# Substitutions in a minibinder against a Lachnospiraceae cytidine deaminase

The target, a cytidine deaminase from Lachnospiraceae (possibly one domain of it): MISPLVEAGAVSAALLTEKGNIYVGVCIDAACSLGMCAESNAIANMITNGESHIAKIVAVMPDGKTGIPCGACREFLMQLDASAGQIEILCGYETKKVVQLKMLIPDWWHTKTLNME

The starting design, a 94-residue minibinder: SNAAAKLAAYAVMAPWRIVDETDLSDEDTRRVAARLRRLIVLIDRQGMSPREQIRELDREMERQRRRGGDASAALLRIYRRMRRFAREMLRAEQ

Modelled complex:
């Protein structure tokens, strides 16, 4: 607990960069729509450390199961670089099932830009 | 706790790297995943600090050294990375 009005860590996320580094983030729950997703916090941590190219990402729920990114986080991921659609999202670690981000957000805000192959 | 949540996410990411590098059978992959999930849930439910996480990981690593086999070897590689990450969290708290 951060304060009576702010809770953190119900959901967590990790991302693996193309350089092989792992960055983690936790969700923040706060009133007035001030919360942040765990994935967005992991991305911020990566960017603060000078990296921007993600190979793989996972979110982990309190019960230890994987979750998929919310729509806002899918959009954020797509905007990071031209190859973001190839980011692998872990859907079930018992079977190593993954999907590429492009399968979860095939039409995003700048779908028509030629620079986002 | 915040530390437990961070380790949980790291712990799920670590198998991805190790499985990419290791030719585990489907059965051994399921054993690794099941064992790891149980540990993640335990750490989260107890709100383990980084120091407590290191102690629990040391116990788990000893169990896997005694068991042996491909699944245990993969778990040991995952646990070593998790332990290193927990030590980094412990240092950040100092």
């Amino acid at each position: 607990m951060i304060s009576p009005l702010v809770e953190a860590g119900a959901v967590s996320a990790a991302l693996l960069t193309e350089k092989g580094n792992i960055y983690v983030g936790v969700c923040i729950d706060a009133a007035c729509s001030l919360g942040m997703c765990a994935e967005s916090n992991a991305i911020a941590n990566m960017i603060t450390n000078g990296e921007s190219h993600i190979a793989k990402i996972v979110a982990v729920m309190p019960d230890g199961k994987t979750g998929i990114p919310c729509g806002a986080c899918r959009e954020f991921l797509m905007q990071l670089d031209a190859s973001a659609g190839q980011i692998e999202i872990l859907c079930g670690y018992e079977t190593k099932k993954v999907v590429q981000l492009k399968m979860l957000i095939p039409d995003w805000w700048h779908t028509k830009t030629l620079n986002m192959e | 706790s915040n530390a437990a949540a961070k380790l949980a996410a790291y712990a799920v990411m670590a198998p991805w790297r190790i499985v990419d590098e290791t030719d585990l059978s489907d059965e051994d992959t399921r054993r690794v995943a099941a064992r790891l999930r149980r540990l993640i849930v335990l750490i989260d439910r107890q709100g383990m600090s980084p120091r407590e996480q290191i102690r629990e990981l040391d116990r788990e690593m000893e169990r896997q050294r005694r068991r042996g086999g491909d699944a245990s070897a993969a778990l040991l590689r995952i646990y070593r990375r998790m332990r290193r990450f927990a030590r980094e969290m412990l240092r950040a708290e100092q």

The site was a largely nonpolar stretch of the target's strands, including A14, L16, I22, V24 and V58, bordered by loops around P62 and Y93. The binder laid helix 1 across the strands, while helix 2 reached the loops and helix 4 touched the target's V24.

All structures and effects on binding described here were computed, with none measured. Each trial altered the working design, the best one up to that point.

## Helix 1 and its flanking contacts

Trial 1, D20F+F85S, came out far behind in the prediction. The binder's loop residue D20 had formed a salt bridge with the target's K56, and F85 on helix 4 had rested against the target's V24. Phenylalanine cannot pair with a charge and serine offers little nonpolar surface, so either could have contributed. The model found no reliable placement for the variant.

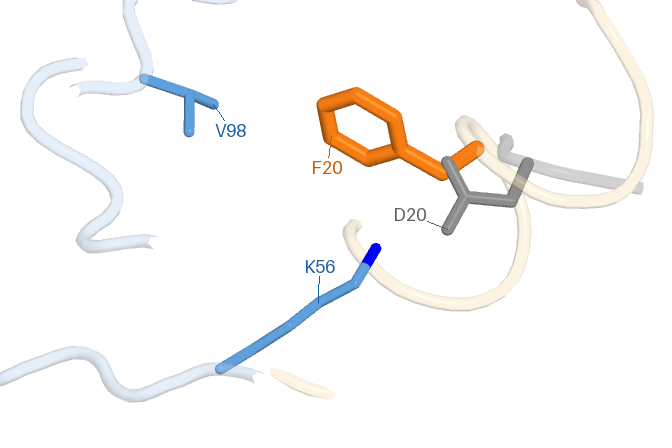
D20F near the target's K56 and V98, with the old side chain in gray, the new one in orange and target residues in blue. The close-ups each come from a single predicted structure, whose polar contacts are dashed; the discussion ignores those that don't recur across predictions.

Trial 2 combined W16E+F85L, for a large predicted loss. The binder's W16, on helix 1, had lain against the target's K56, E88, I89, L90 and V98. Glutamate would replace that broad ring with a charge near the target's E88, though the pose was uncertain and F85L may share the blame.

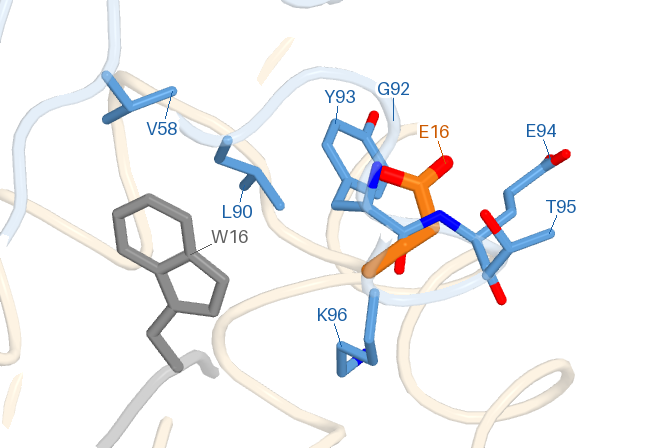
W16E, overlaid on the earlier pose, with target residues including V58, L90 and Y93.

In trial 3, A5V+D20P+A33L made the design much less likely to bind, by the model. The binder's A5 had sat against the target's G9, with a backbone hydrogen bond to S12, and A33 on helix 2 had met the target's Y93 and E94. Larger side chains might crowd both spots, while proline gives up the D20 salt bridge. No dependable pose emerged to check these ideas against.

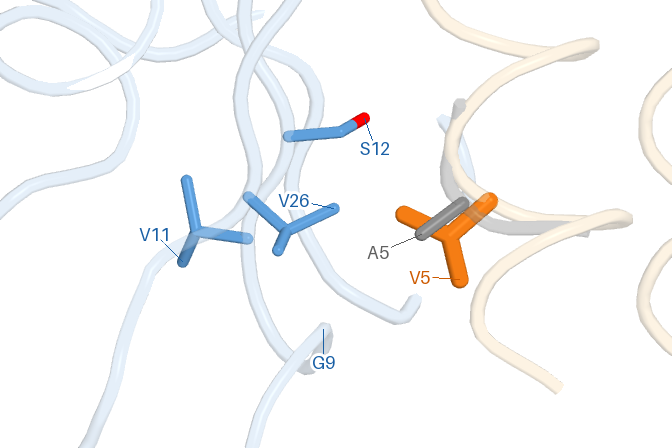
A5V beside the target's G9, V11, S12 and V26.

M13E+R17N, in trial 4, was predicted to be very damaging. The binder's M13 had occupied the middle of the site, among the target's A14, L15, L16, I22, K56, I57 and V58, with R17 touching L16 nearby. Burying a carboxylate there would probably be costly, and asparagine has less reach than arginine. The variant could not be placed with confidence.

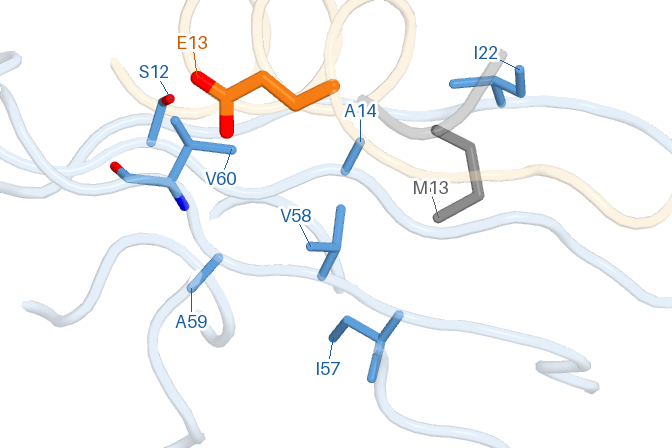
M13E, overlaid on the earlier pose, with target residues including A14, I22 and V58.

Trial 5 tested M13I alone, which was predicted to be tolerated, with essentially no change. Isoleucine kept the contacts with the target's A14, L15, L16, I22 and V58 but no longer reached K56 or I57. A shorter hydrophobic side chain apparently covered enough of the patch. With no gain, M13 stayed.

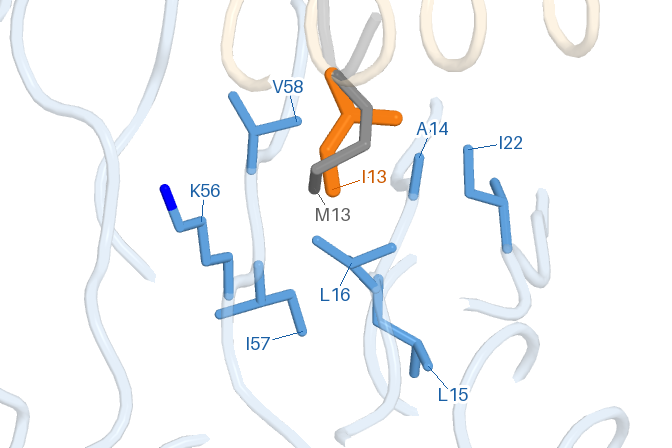
M13I among the target's A14, L15, L16, I22, K56, I57 and V58.

Trial 6, M13F+W16V+V19W, came out behind in the prediction. It put a rigid ring at the binder's central position, shrank the side chain facing the target's L90, and enlarged V19, a loop residue that had touched the target's K96. All remained hydrophobic, which suggests that shape mattered too, but the model settled on no clear arrangement.

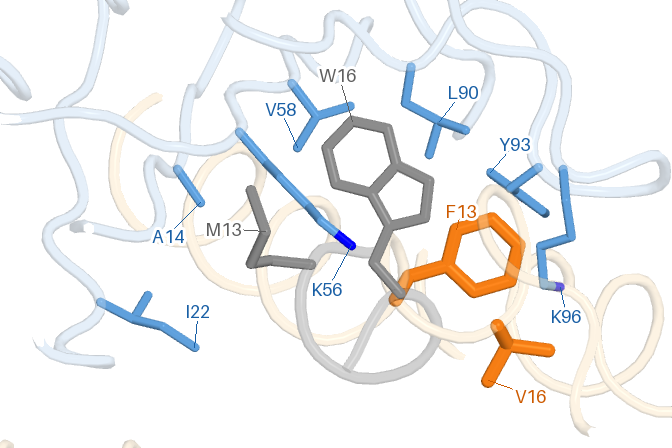
M13F and W16V, overlaid on the earlier pose, with target residues including I22, V58 and L90.

## Helix 2 and the edges of the site

R37E left the prediction about level in trial 7. The binder's R37, on helix 2, had hydrogen-bonded to the backbone of the target's D63 and touched Y93 and the like-charged K65. Glutamate kept only the Y93 contact. Losing the hydrogen bond may have offset relief from the repulsion, and R37 was retained.

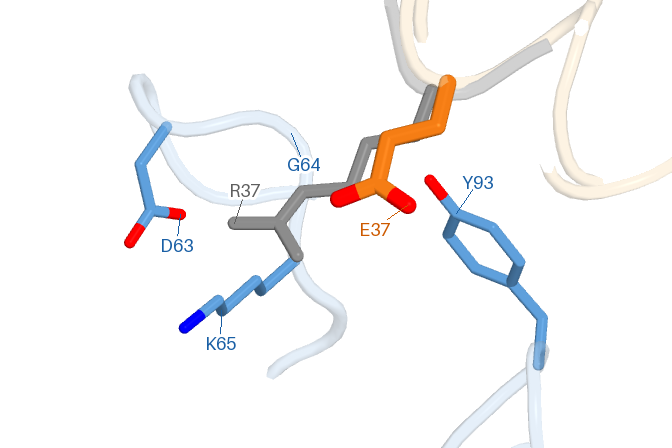
R37E beside the target's D63, G64, K65 and Y93.

Trial 8 brought a large predicted loss with W16L+F85K. Leucine would cover less of the target's L90 and V98 than tryptophan had, and lysine would bring a charge toward the target's nonpolar V24. The pose was unreliable, and neither effect was isolated.

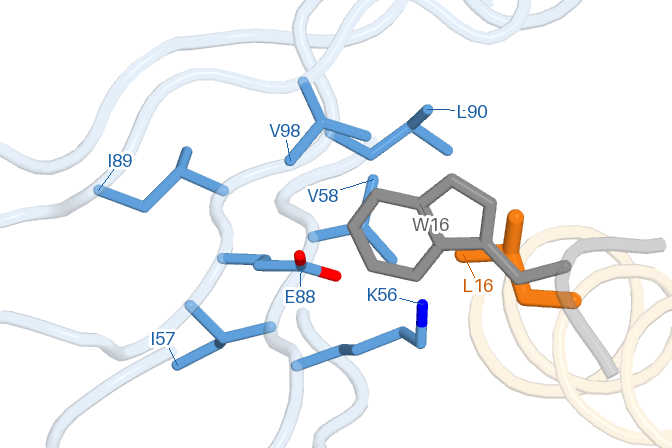
W16L with target residues including K56, E88, L90 and V98.

With A8E, in trial 9, the design was less likely to bind, by the model. The binder's A8, on helix 1, had only grazed the target's S12 and V60. The variant had no trustworthy pose, but one inference is that the gap could not accommodate a longer, charged side chain.

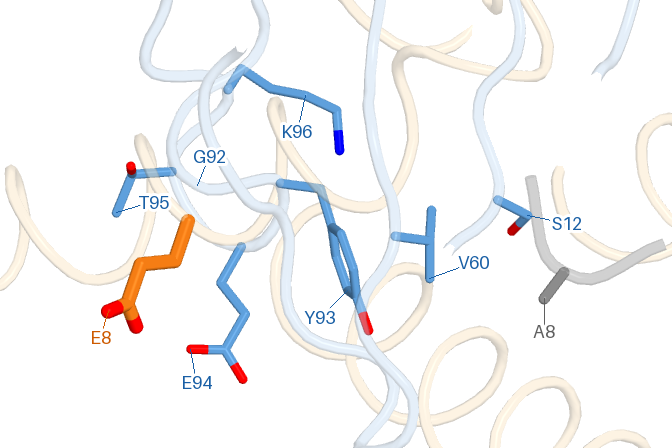
A8E, overlaid on the earlier pose, with target residues including S12, V60 and Y93.

Trial 10's A5T+K6Q+Y10W was predicted to be damaging. These helix 1 positions had met the target's G9, V24 and I22, respectively. Threonine adds a branch near the target's backbone, glutamine removes a charge and tryptophan widens a ring. The placement was too uncertain to show which mattered.

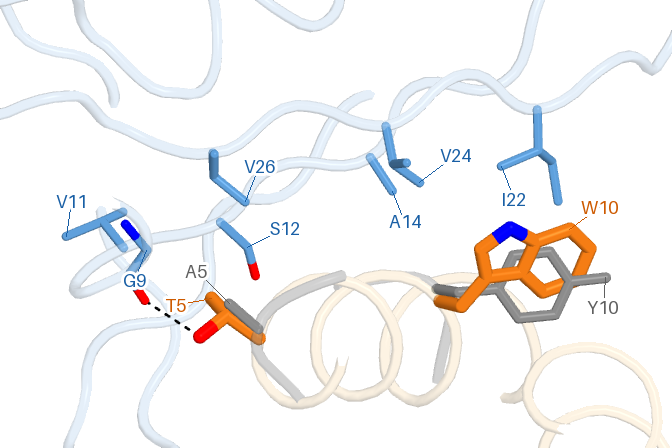
A5T and Y10W with target residues including G9, S12, I22 and V24.

Y10W+M13E fell far behind in the prediction for trial 11, without a convincing pose. Both binder positions had touched the target's I22. The result fitted the idea from trial 4 that the central patch disfavors charge, although M13E was again accompanied by another substitution.

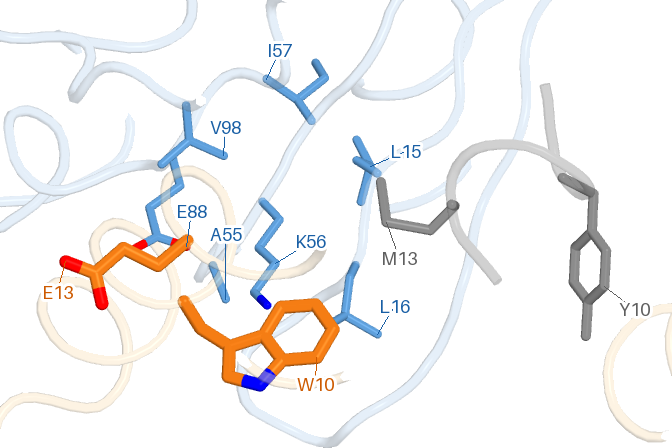
Y10W and M13E, overlaid on the earlier pose, with target residues including L15, L16, K56 and I57.

In trial 12, N2M+R37L+F85L produced a large predicted loss and no well-defined complex. The binder's N2 had only skimmed the target's A8, G9 and V26. Leucine at 37 cannot make arginine's hydrogen bond, but R37E had lost that bond without penalty. The smaller side chain at 85, facing the target's V24, was another possible cause.

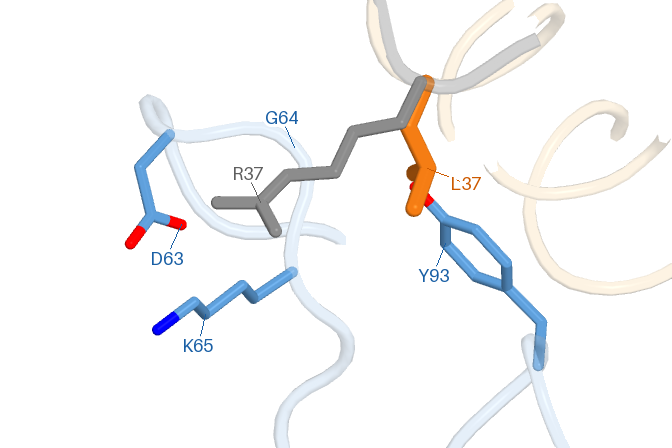
R37L, overlaid on the earlier pose, near the target's D63, G64, K65 and Y93.

## The target's P62 loop and V24

Trial 13, V19L+D20E+D44F, came out ahead in the prediction. On helix 2, the binder's D44 had hardly reached the target's P62, whereas F44 lay against A10, V60, M61 and P62. Replacing a carboxylate with a ring on this nonpolar surface plausibly helped, though it was not tested alone. The binder's E20 kept the salt bridge to the target's K56 but approached the target's like-charged E88, and L19 only brushed K96. All three substitutions entered the working design.

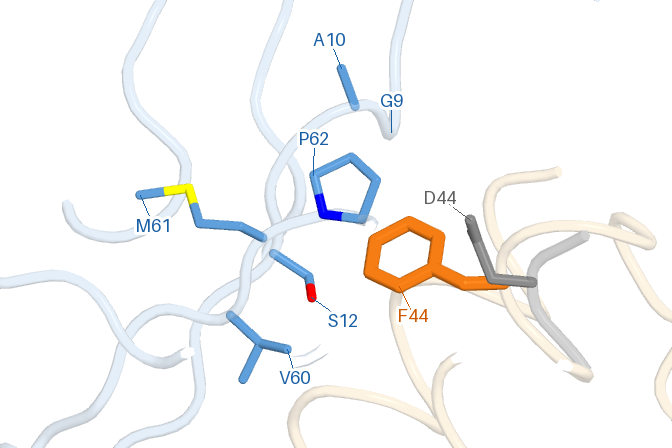
D44F with target residues including A10, V60, M61 and P62.

K6F, in trial 14, was predicted to be severely damaging. The binder's K6 had leaned on the target's V24, which might seem a natural partner for phenylalanine. The model could not position the variant reliably, so it remains an inference that this spot needs a flexible or positively charged side chain.

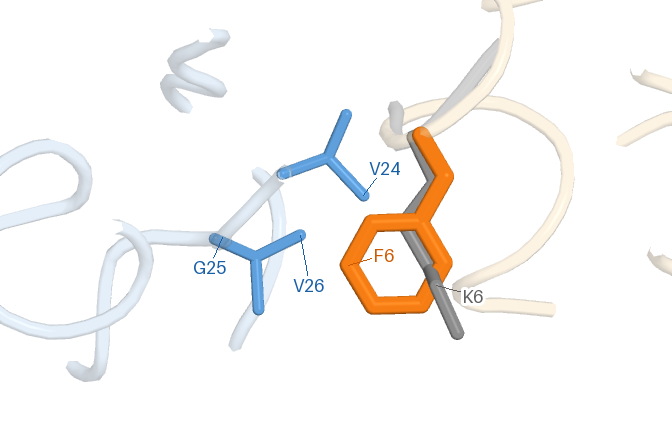
K6F beside the target's V24, G25 and V26.

Trial 15 tried K6R, a predicted gain. Arginine touched the target's V24 just as lysine had, so the local contact did not explain the result. Elsewhere, the binder's M13 reached the target's L90, and its W16 and L19 reached T95. The binder's E20 was no longer close to the target's E88, while its T29 and A33 lost contact with K96 and E94, respectively. A small resettling may have helped, and R6 was carried forward.

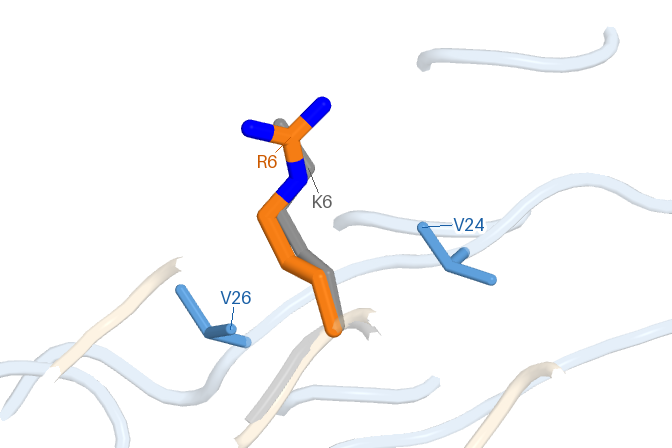
K6R beside the target's V24 and V26.

## The target's Y93 loop and its surroundings

After L19V+R37Q+E88R in trial 16, the design was far less likely to bind, by the model. The binder's V19 met the target's K96 and V98 instead of T95, and Q37 touched G64 and Y93 and hydrogen-bonded to the D63 backbone. The binder's own position 88, on helix 4, made no stable contact before or after. The pose shifted, however: helix 1 gained contacts with the target's A14, V58 and Y93 but lost those of A5 with G9 and S12, and of R6 with V24. Releasing that end of the helix may have outweighed the additions.

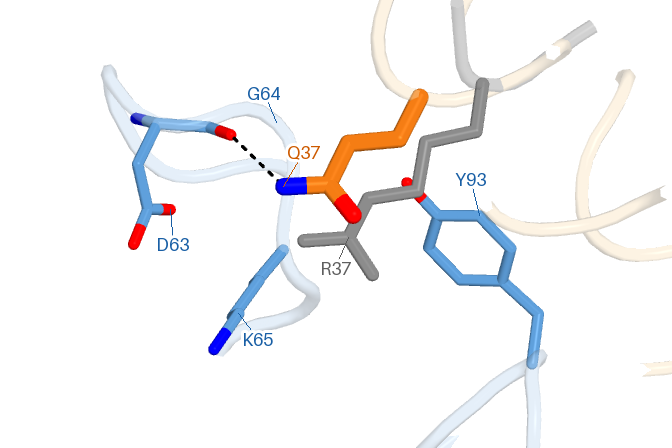
R37Q near the target's D63, G64, K65 and Y93.

Trial 17, A9T+A33P+F44V, was a large predicted loss with an unresolved pose. The binder's A9 had fitted against the target's S12, A13 and A14, probably leaving little room for threonine. Proline could distort helix 2 beside the target's Y93, and valine would cover less of the target's V60, M61 and P62 than F44 had.

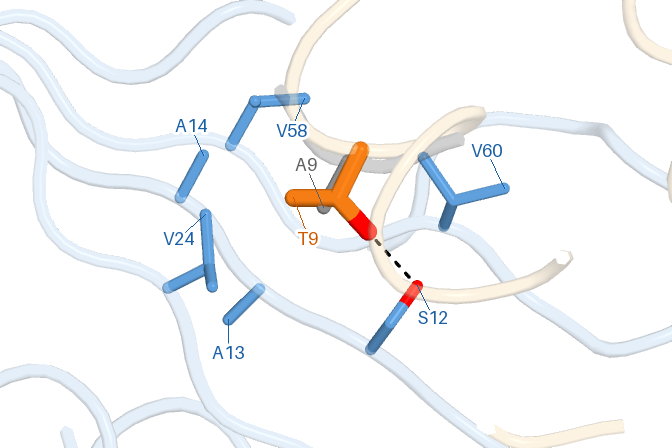
A9T with target residues including S12, A13 and A14.

W16Y+L19N was predicted to be advantageous in trial 18. The binder's Y16 kept tryptophan's contacts with the target's K56, L90 and T95, gave up V98, and hydrogen-bonded to the backbone of E94 and T95. A ring with a hydroxyl seems suited to this boundary between nonpolar side chains and exposed backbone. N19 made no lasting target contact. The binder's R17 and R45 gained contacts with the target's I22 and P62, respectively, while its D26 lost a salt bridge to K96. Both substitutions joined the working design.

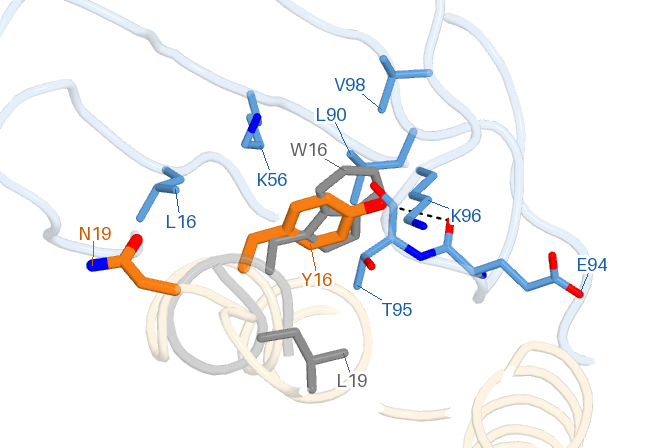
W16Y and L19N with target residues including K56, L90, E94, T95 and K96.

Trial 19, N19V, came out far behind in the prediction. Valine restored a contact with the target's K96, but the binder's R17 and R45 lost their contacts with the target's I22 and P62. Since N19 had no consistent partner on the target, its role may have been indirect, perhaps in shaping the binder's loop. N19 stayed.

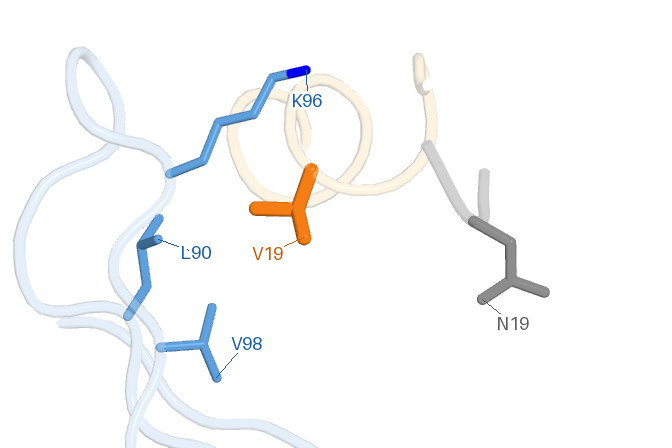
N19V near the target's L90, K96 and V98, with the old binder overlaid on the new pose.

## What this target wants from a binder

The best design came from trial 18 and carried K6R+W16Y+V19N+D20E+D44F relative to the start. It came out far ahead of the starting design in the prediction, with a confidently modelled interface.

Its sequence: SNAAARLAAYAVMAPYRINEETDLSDEDTRRVAARLRRLIVLIFRQGMSPREQIRELDREMERQRRRGGDASAALLRIYRRMRRFAREMLRAEQ

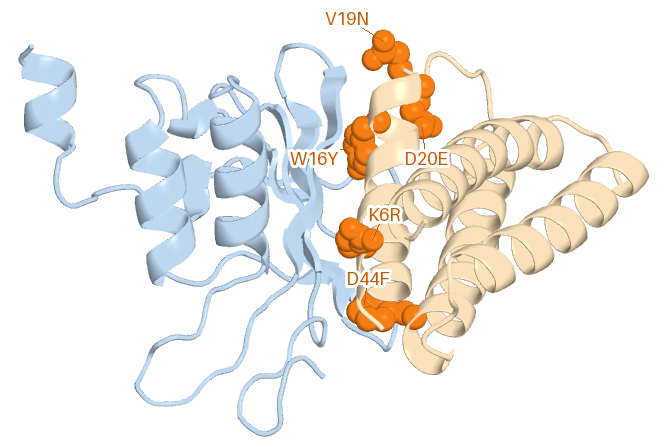
The whole final complex, with the target in pale blue, the binder in pale orange and side chains that differ from the start as orange spheres.

The predictions favor a binder whose helix 1 lies closely along the target's strands. That means small residues at binder positions 5, 8 and 9, arginine at 6 beside the target's V24, and methionine or isoleucine at 13 over the target's A14, I22 and V58. The binder's Y10, V12 and R17 complete that face. At 16, the favored design had a tyrosine that both covered the target's L90 and hydrogen-bonded to its loop backbone, with asparagine clearly preferred to valine at 19 in that setting.

On helix 2, the predictions favor phenylalanine at 44 against the target's V60, M61 and P62, with the binder's A33, L36, R37 and I40 around the target's Y93. Position 37 accepted either charge in the starting design. F85 on helix 4 looks worth keeping, although it was never changed alone.

The clearest things to avoid, by the model, are phenylalanine at binder position 6, glutamate at 8, and valine at 19 alongside Y16. Evidence from combined substitutions also argues against charge at 13, nonaromatic residues at 16 and proline in helix 2.